Q: What surface of the target does the binder cover?

A: The binder, a nanobody, lies across strands, a loop and a helical face of CpcD from Cyanophyceae. Every structure and binding outcome here is a computed prediction, with no measurement behind it.

Q: The target sequence is: MLLFTVEELEQRGIPYNQKSQFVFQGRLFTKTISFSQRIRETAIELYKSYLNSGVFCMLVETPEYVTICRQK

The starting nanobody is: QVQLVESGGGSVQAGGSLRLSCAASGSIFSIYMLGWYRQAPGKQRELVAAILPDGSTLYADFVKGRFTISRDNAKNTVYLQMNSLKPEDTAVYYCKALIIIDEALRFVDAYWGQGTQVTVSS

How do they meet?

A: Numbering is sequential along each chain, with no antibody scheme. The binder's CDR3 loop pairs backbone to backbone with target Ser34, while CDR1 touches target Ile33, CDR2 meets target Tyr50, and the framework reaches target Glu45. Each trial makes substitutions in the template, meaning the best binder so far.

Q: What comes of tyrosine 32 to leucine with aspartate 109 to glutamate?

A: The pair underperforms in silico. In the template, Tyr32 rests on target Ile33 and Asp109 forms a salt bridge with target Arg38. The variant cannot be placed reliably, so its contacts offer no explanation.

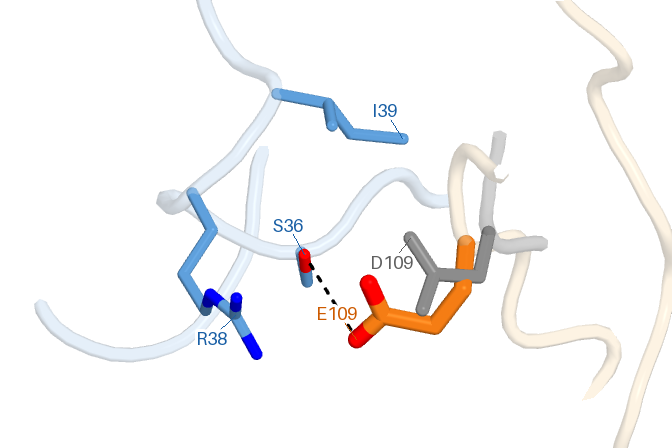
Aspartate 109 to glutamate, with the old side chain gray, the new one orange, and target Ser36, Arg38 and Ile39 blue. Only one of the repeated predictions is pictured each time, with dashes for its possible hydrogen bonds; the text goes by what most predictions agree on, which may be fewer bonds.

Q: And phenylalanine 107 to leucine, in CDR3?

A: It is predicted to strengthen binding greatly and becomes the template. Phe107 contacts target Ser34 and Tyr65; leucine keeps both and adds target Phe35 and Ser36. A smaller, more flexible hydrophobic side chain probably fits closer to this strand.

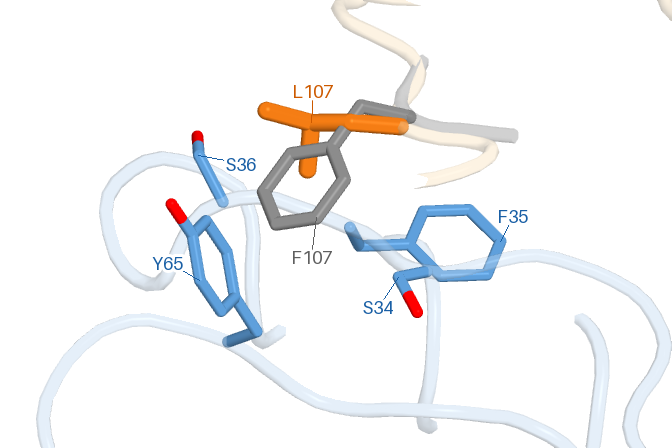
Phenylalanine 107 to leucine, beside target Ser34, Phe35, Ser36 and Tyr65.

Q: What about tyrosine 32 to isoleucine with arginine 106 to histidine?

A: Predicted binding weakens sharply. Ile32 still touches target Ile33, and His106 keeps the hydrogen bonds to the backbone of target Thr32 and Ser34. Binder Val108 gains a backbone bond to target Ser36, but binder Leu52 leaves target Tyr50. That loss may matter, though neither substitution can be singled out.

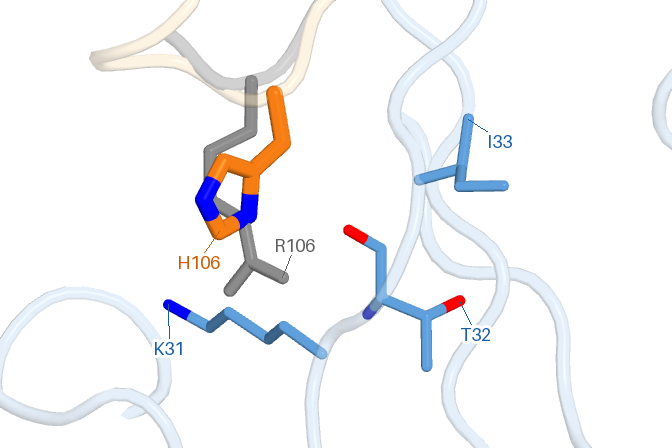
Arginine 106 to histidine, near target Lys31, Thr32 and Ile33.

Q: How does aspartate 109 to glutamate fare with alanine 110 to glutamine?

A: It outperforms in silico, and both substitutions carry forward. Glu109 preserves the salt bridge to target Arg38. Where Ala110 touches target Ile39, Gln110 lies against target Thr42 and hydrogen-bonds to it, as an amide can with a hydroxyl. Binder Lys96 loses its own bond to that threonine, while binder Tyr32 gains one to target Tyr50.

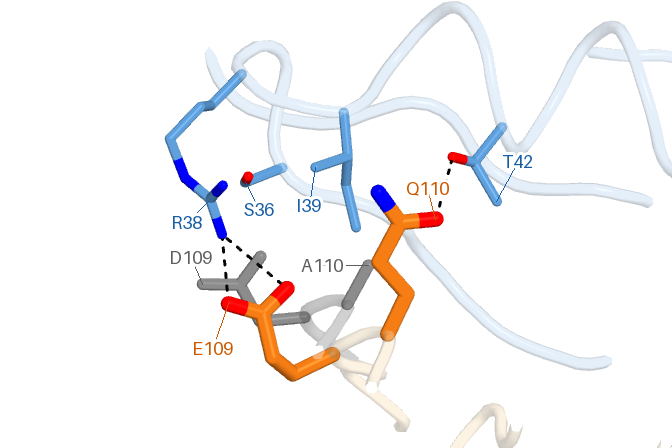
Aspartate 109 to glutamate and alanine 110 to glutamine, with target Ser36, Arg38, Ile39 and Thr42.

Q: Tyrosine 32 to tryptophan, plus leucine 52 to isoleucine?

A: Predicted binding is about level, so the template stays. Trp32 keeps target Ile33 and reaches target Leu46, but gives up target Thr32 and the hydrogen bond to target Tyr50, perhaps an even trade. Ile52 sits against that tyrosine as leucine does.

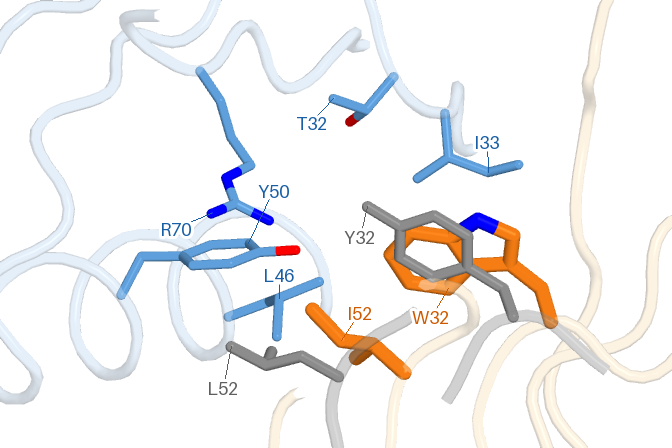
Tyrosine 32 to tryptophan and leucine 52 to isoleucine, among target Thr32, Ile33, Leu46 and Tyr50.

Q: What do arginine 106 to asparagine and leucine 107 to serine do?

A: They are predicted to weaken binding greatly. Asn106 retains the bonds to the target backbone, but Ser107 touches only target Ser34, abandoning target Phe35 and Tyr65. A small polar group likely covers these aromatic residues poorly. The salt bridge from binder Asp54 to target Arg70 also disappears.

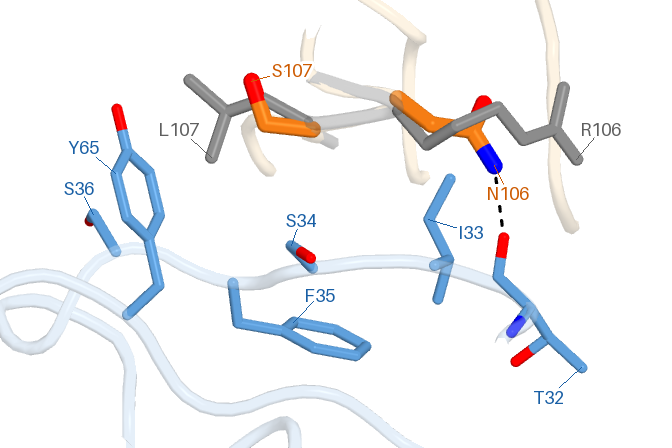
Arginine 106 to asparagine and leucine 107 to serine, along target Thr32 through Ser36 and Tyr65.

Q: And tyrosine 32 to tryptophan with leucine 107 to isoleucine?

A: This trial underperforms in silico. Trp32 again exchanges target Thr32 and Tyr50 for Leu46. Ile107 loses leucine's packing against target Phe35 and Tyr65 and only grazes target Ser34 and Ser36, suggesting that branching next to the backbone fits less well here.

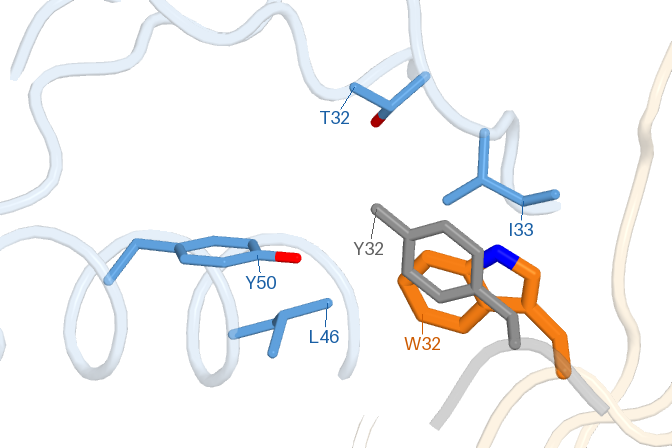
Tyrosine 32 to tryptophan, with target Thr32, Ile33, Leu46 and Tyr50.

Q: What of tyrosine 32 to leucine with valine 108 to alanine?

A: Modelled binding is far weaker. Leu32 keeps only target Ile33. Ala108 holds its backbone bond to target Ser34 and contact with target Phe35, but seems too short to reach target Ile33. Elsewhere, packing against target Glu45 and Tyr50 and the bridge to target Arg70 are lost, so the disturbance is widespread.

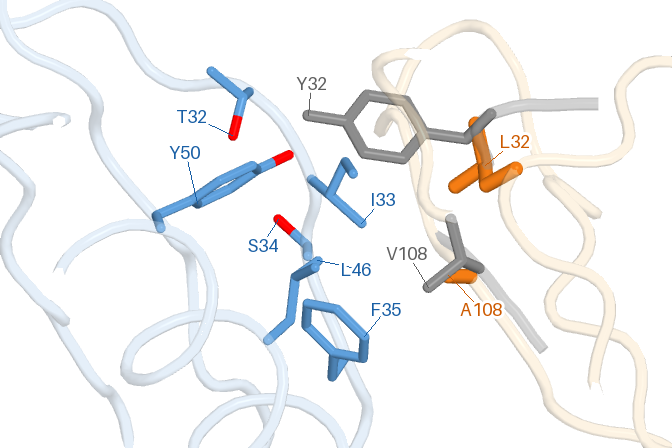
Valine 108 to alanine and tyrosine 32 to leucine, near target Ile33, Ser34, Phe35 and Tyr50.

Q: Leucine 98 to valine, with glutamate 109 to aspartate?

A: Together they are predicted to weaken binding. Leu98 rests against target Phe35, whereas the shorter valine just brushes target Phe35 and Thr42. Asp109 still pairs with target Arg38. The looser packing may contribute, as may the lost links from binder Tyr32 and Asp54 to target Tyr50 and Arg70.

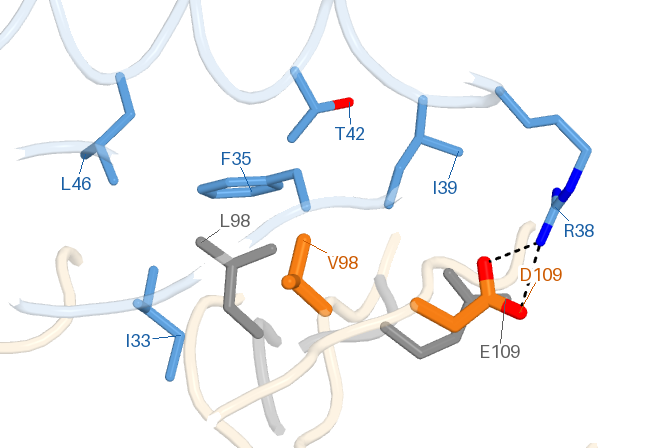
Leucine 98 to valine and glutamate 109 to aspartate, beside target Phe35, Arg38, Ile39 and Thr42.

Q: What does tyrosine 32 to tryptophan do alone?

A: It roughly ties in silico and is not kept. Contact with target Leu46 replaces those with target Thr32 and Tyr50, while binder Lys96 and Leu98 pick up target Thr42. The tie suggests that isoleucine 107 accounts for the drop when those two substitutions come together.

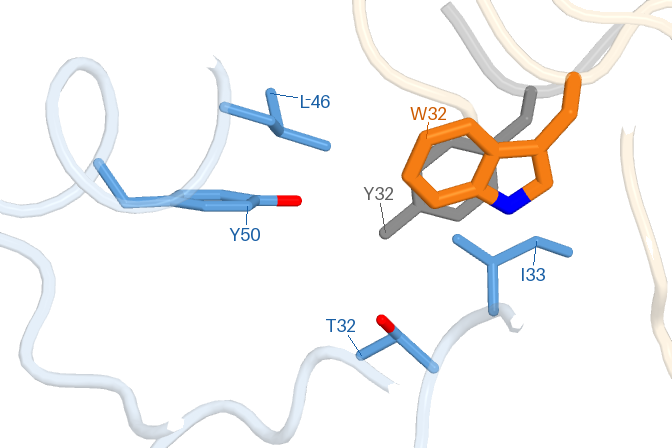
Tyrosine 32 to tryptophan, among target Thr32, Ile33, Leu46 and Tyr50.

Q: How about tyrosine 32 to phenylalanine and leucine 98 to phenylalanine?

A: Predicted binding hardly changes, and the template stands. Phe32 retains only target Ile33, having no hydroxyl to offer target Tyr50. The larger Phe98 covers target Thr42 as well as Phe35, while binder Tyr37 and Lys96 let go of target Glu45. Gains and losses may cancel.

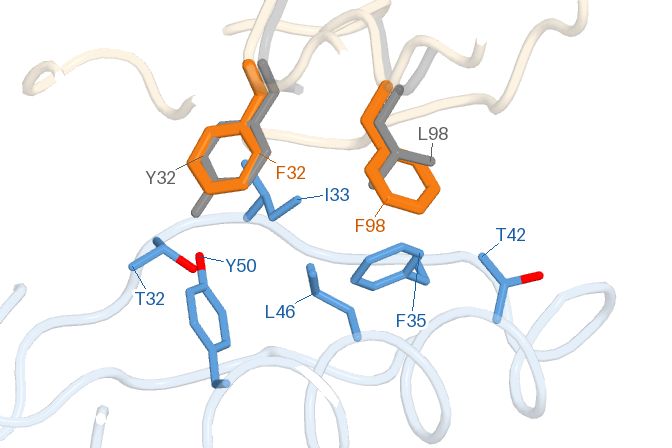
Tyrosine 32 to phenylalanine and leucine 98 to phenylalanine, with target Ile33, Phe35, Thr42 and Tyr50.

Q: And serine 30 to glycine in CDR1, with proline 53 to aspartate in CDR2?

A: The pair outperforms in silico and gives the new template. Neither position touches the target consistently, before or after, so contacts do not explain the gain. Both substitutions allow more backbone freedom, which might help the loops settle.

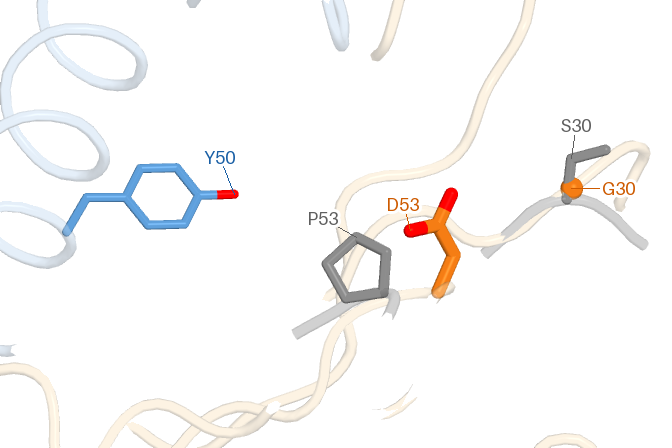
Proline 53 to aspartate and serine 30 to glycine, shown with target Tyr50.

Q: What follows from leucine 98 to proline and leucine 105 to tyrosine?

A: They underperform in silico by a wide margin. In the template, Leu98 meets target Phe35 and Leu105 skims target Ser34 and Tyr65; the variant has no dependable arrangement on the target. Proline, rigid and lacking a backbone hydrogen-bond donor, may distort CDR3, but tyrosine could also contribute.

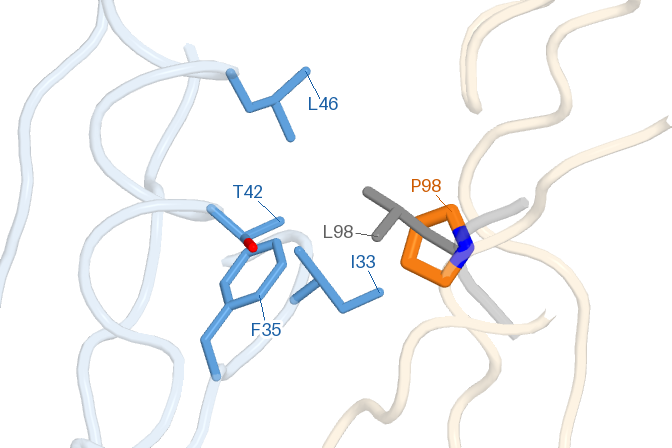
Leucine 98 to proline, near target Ile33, Phe35, Thr42 and Leu46.

Q: Methionine 33 to valine, together with leucine 58 to serine?

A: These are predicted to weaken binding. Val33 makes fuller contact with target Leu46 than methionine does, but position 58 moves from target Tyr50 to Ser49. Losing leucine's nonpolar cover on that ring plausibly outweighs the added packing.

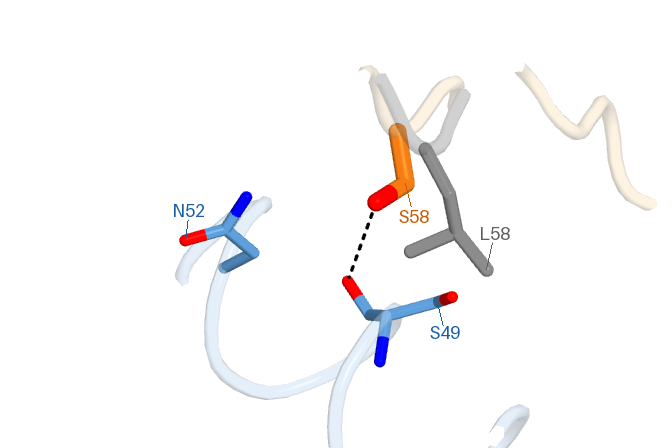
Leucine 58 to serine, with the old binder laid onto the new pose, beside target Ser49 and Asn52.

Q: How does tyrosine 32 to tryptophan behave in the present template?

A: It again leaves predicted binding about unchanged, so tyrosine stays. The bigger ring keeps target Ile33 and swaps the hydrogen bond with target Tyr50 for packing against target Leu46. Binder Gln110 shifts its packing from target Thr42 to Ile39.

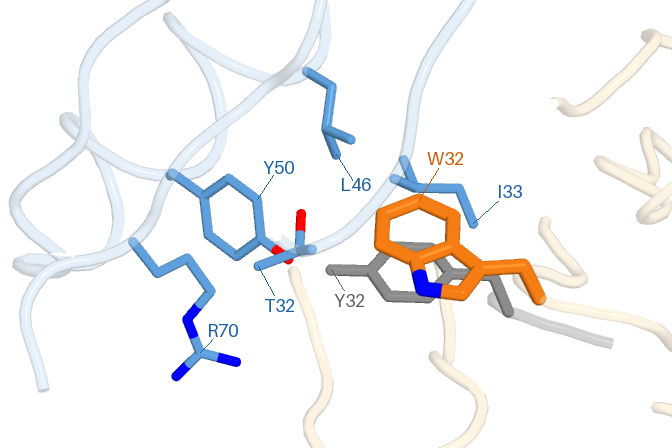
Tyrosine 32 to tryptophan, with target Thr32, Ile33, Leu46, Tyr50 and Arg70.

Q: What about leucine 107 to isoleucine with glutamate 109 to aspartate?

A: The combination underperforms in silico. Leu107 spans target Ser34, Phe35 and Tyr65, but isoleucine holds only the tyrosine. Asp109 maintains the bridge to target Arg38. This fits a preference for leucine's shape, although the shorter acid may share responsibility.

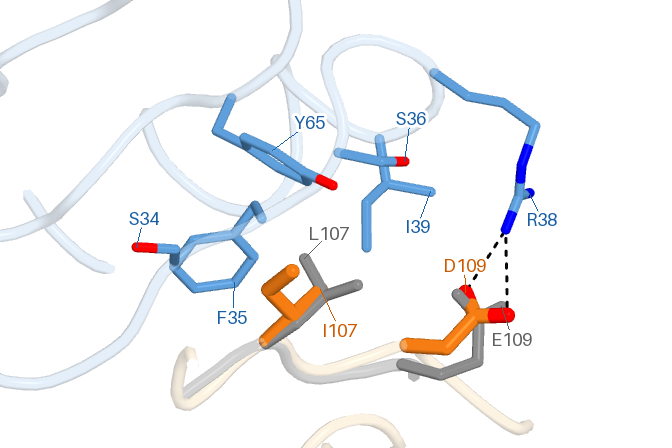
Leucine 107 to isoleucine and glutamate 109 to aspartate, along target Ser34, Phe35, Arg38 and Tyr65.

Q: And leucine 105 to arginine?

A: It is about neutral in silico and is not carried forward. Leucine lightly brushes target Ser34 and Tyr65, while arginine's long side chain lies against that tyrosine. The extra contact apparently adds little.

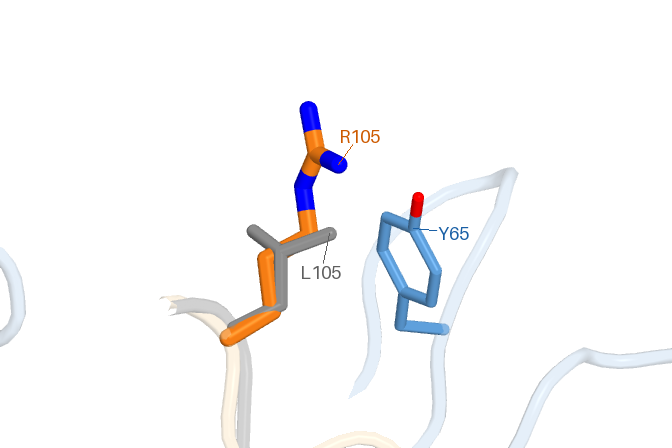
Leucine 105 to arginine, next to target Tyr65.

Q: What happens with leucine 52 to histidine and arginine 106 to tyrosine?

A: Binding is predicted to weaken. His52 stays against target Tyr50 and adds a hydrogen bond to it. Tyr106 keeps target Ile33 and Ser34 but drops the bond to the backbone of target Thr32, and binder Asp54 parts from target Arg70. The broken salt bridge is one possible cause.

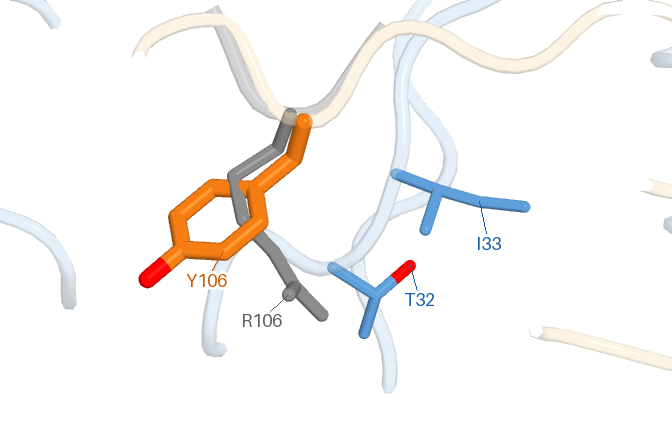
Arginine 106 to tyrosine, beside target Thr32 and Ile33.

Q: And leucine 52 to isoleucine with arginine 106 to serine?

A: This pair is predicted to strengthen binding and becomes the template. Ile52 preserves contact with target Tyr50. Ser106 sheds arginine's contacts with target Thr32 and Ile33, keeping only the backbone pairing with target Ser34. Those lost contacts thus seem dispensable, but nothing in the new ones explains the gain.

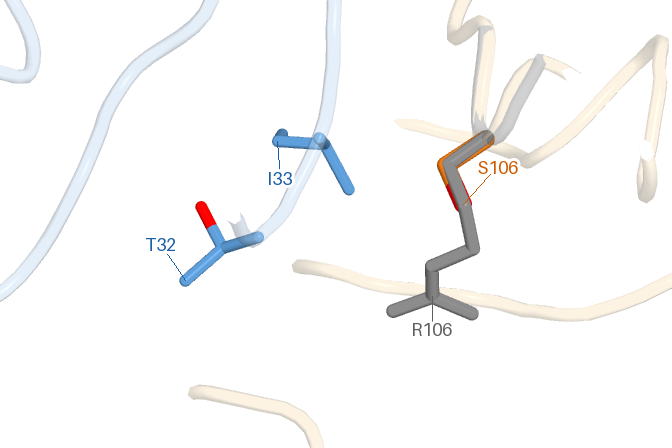
Arginine 106 to serine, near target Thr32 and Ile33.

Q: Which design is best overall?

A: That template, which far outperforms the starting nanobody in silico and has a confidently predicted interface. It carries serine 30 to glycine, leucine 52 to isoleucine, proline 53 to aspartate, arginine 106 to serine, phenylalanine 107 to leucine, aspartate 109 to glutamate and alanine 110 to glutamine.

Its sequence is: QVQLVESGGGSVQAGGSLRLSCAASGSIFGIYMLGWYRQAPGKQRELVAAIIDDGSTLYADFVKGRFTISRDNAKNTVYLQMNSLKPEDTAVYYCKALIIIDEALSLVEQYWGQGTQVTVSS

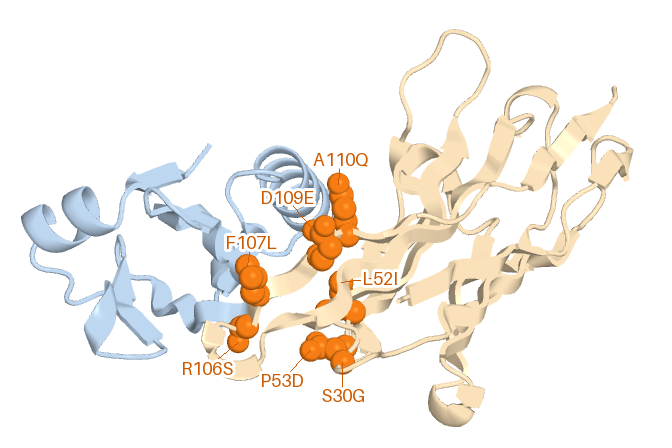
The whole final complex, with the target pale blue, the binder pale orange, and side chains that differ from the start as orange spheres.

Q: So what does this target want from a binder?

A: The predictions favor a CDR3 whose backbone pairs with target Ser34 through positions 106 and 108, with hydrophobic side chains covering target Ile33, Phe35 and Tyr65. Binder Leu107 has the clearest support, as the only gain traced to a single substitution. Val108 and Leu98 complete that cover, while position 106 can be as small as serine.

Around this core, they favor polar partners: binder Glu109 for target Arg38, Gln110 for target Thr42, Tyr37 and Lys96 for target Glu45, Asp54 for target Arg70, and Asp61 for target Asn52. They also favor an aromatic ring at binder position 32, aliphatic side chains at 52 and 58 against target Tyr50, and binder Gly30 together with Asp53.

In the binder, the predictions argue against phenylalanine, isoleucine or serine at 107, aliphatic residues at 32, valine or proline at 98, and small side chains at 58 or 108. Most of these warnings come from paired substitutions, so each is tentative on its own.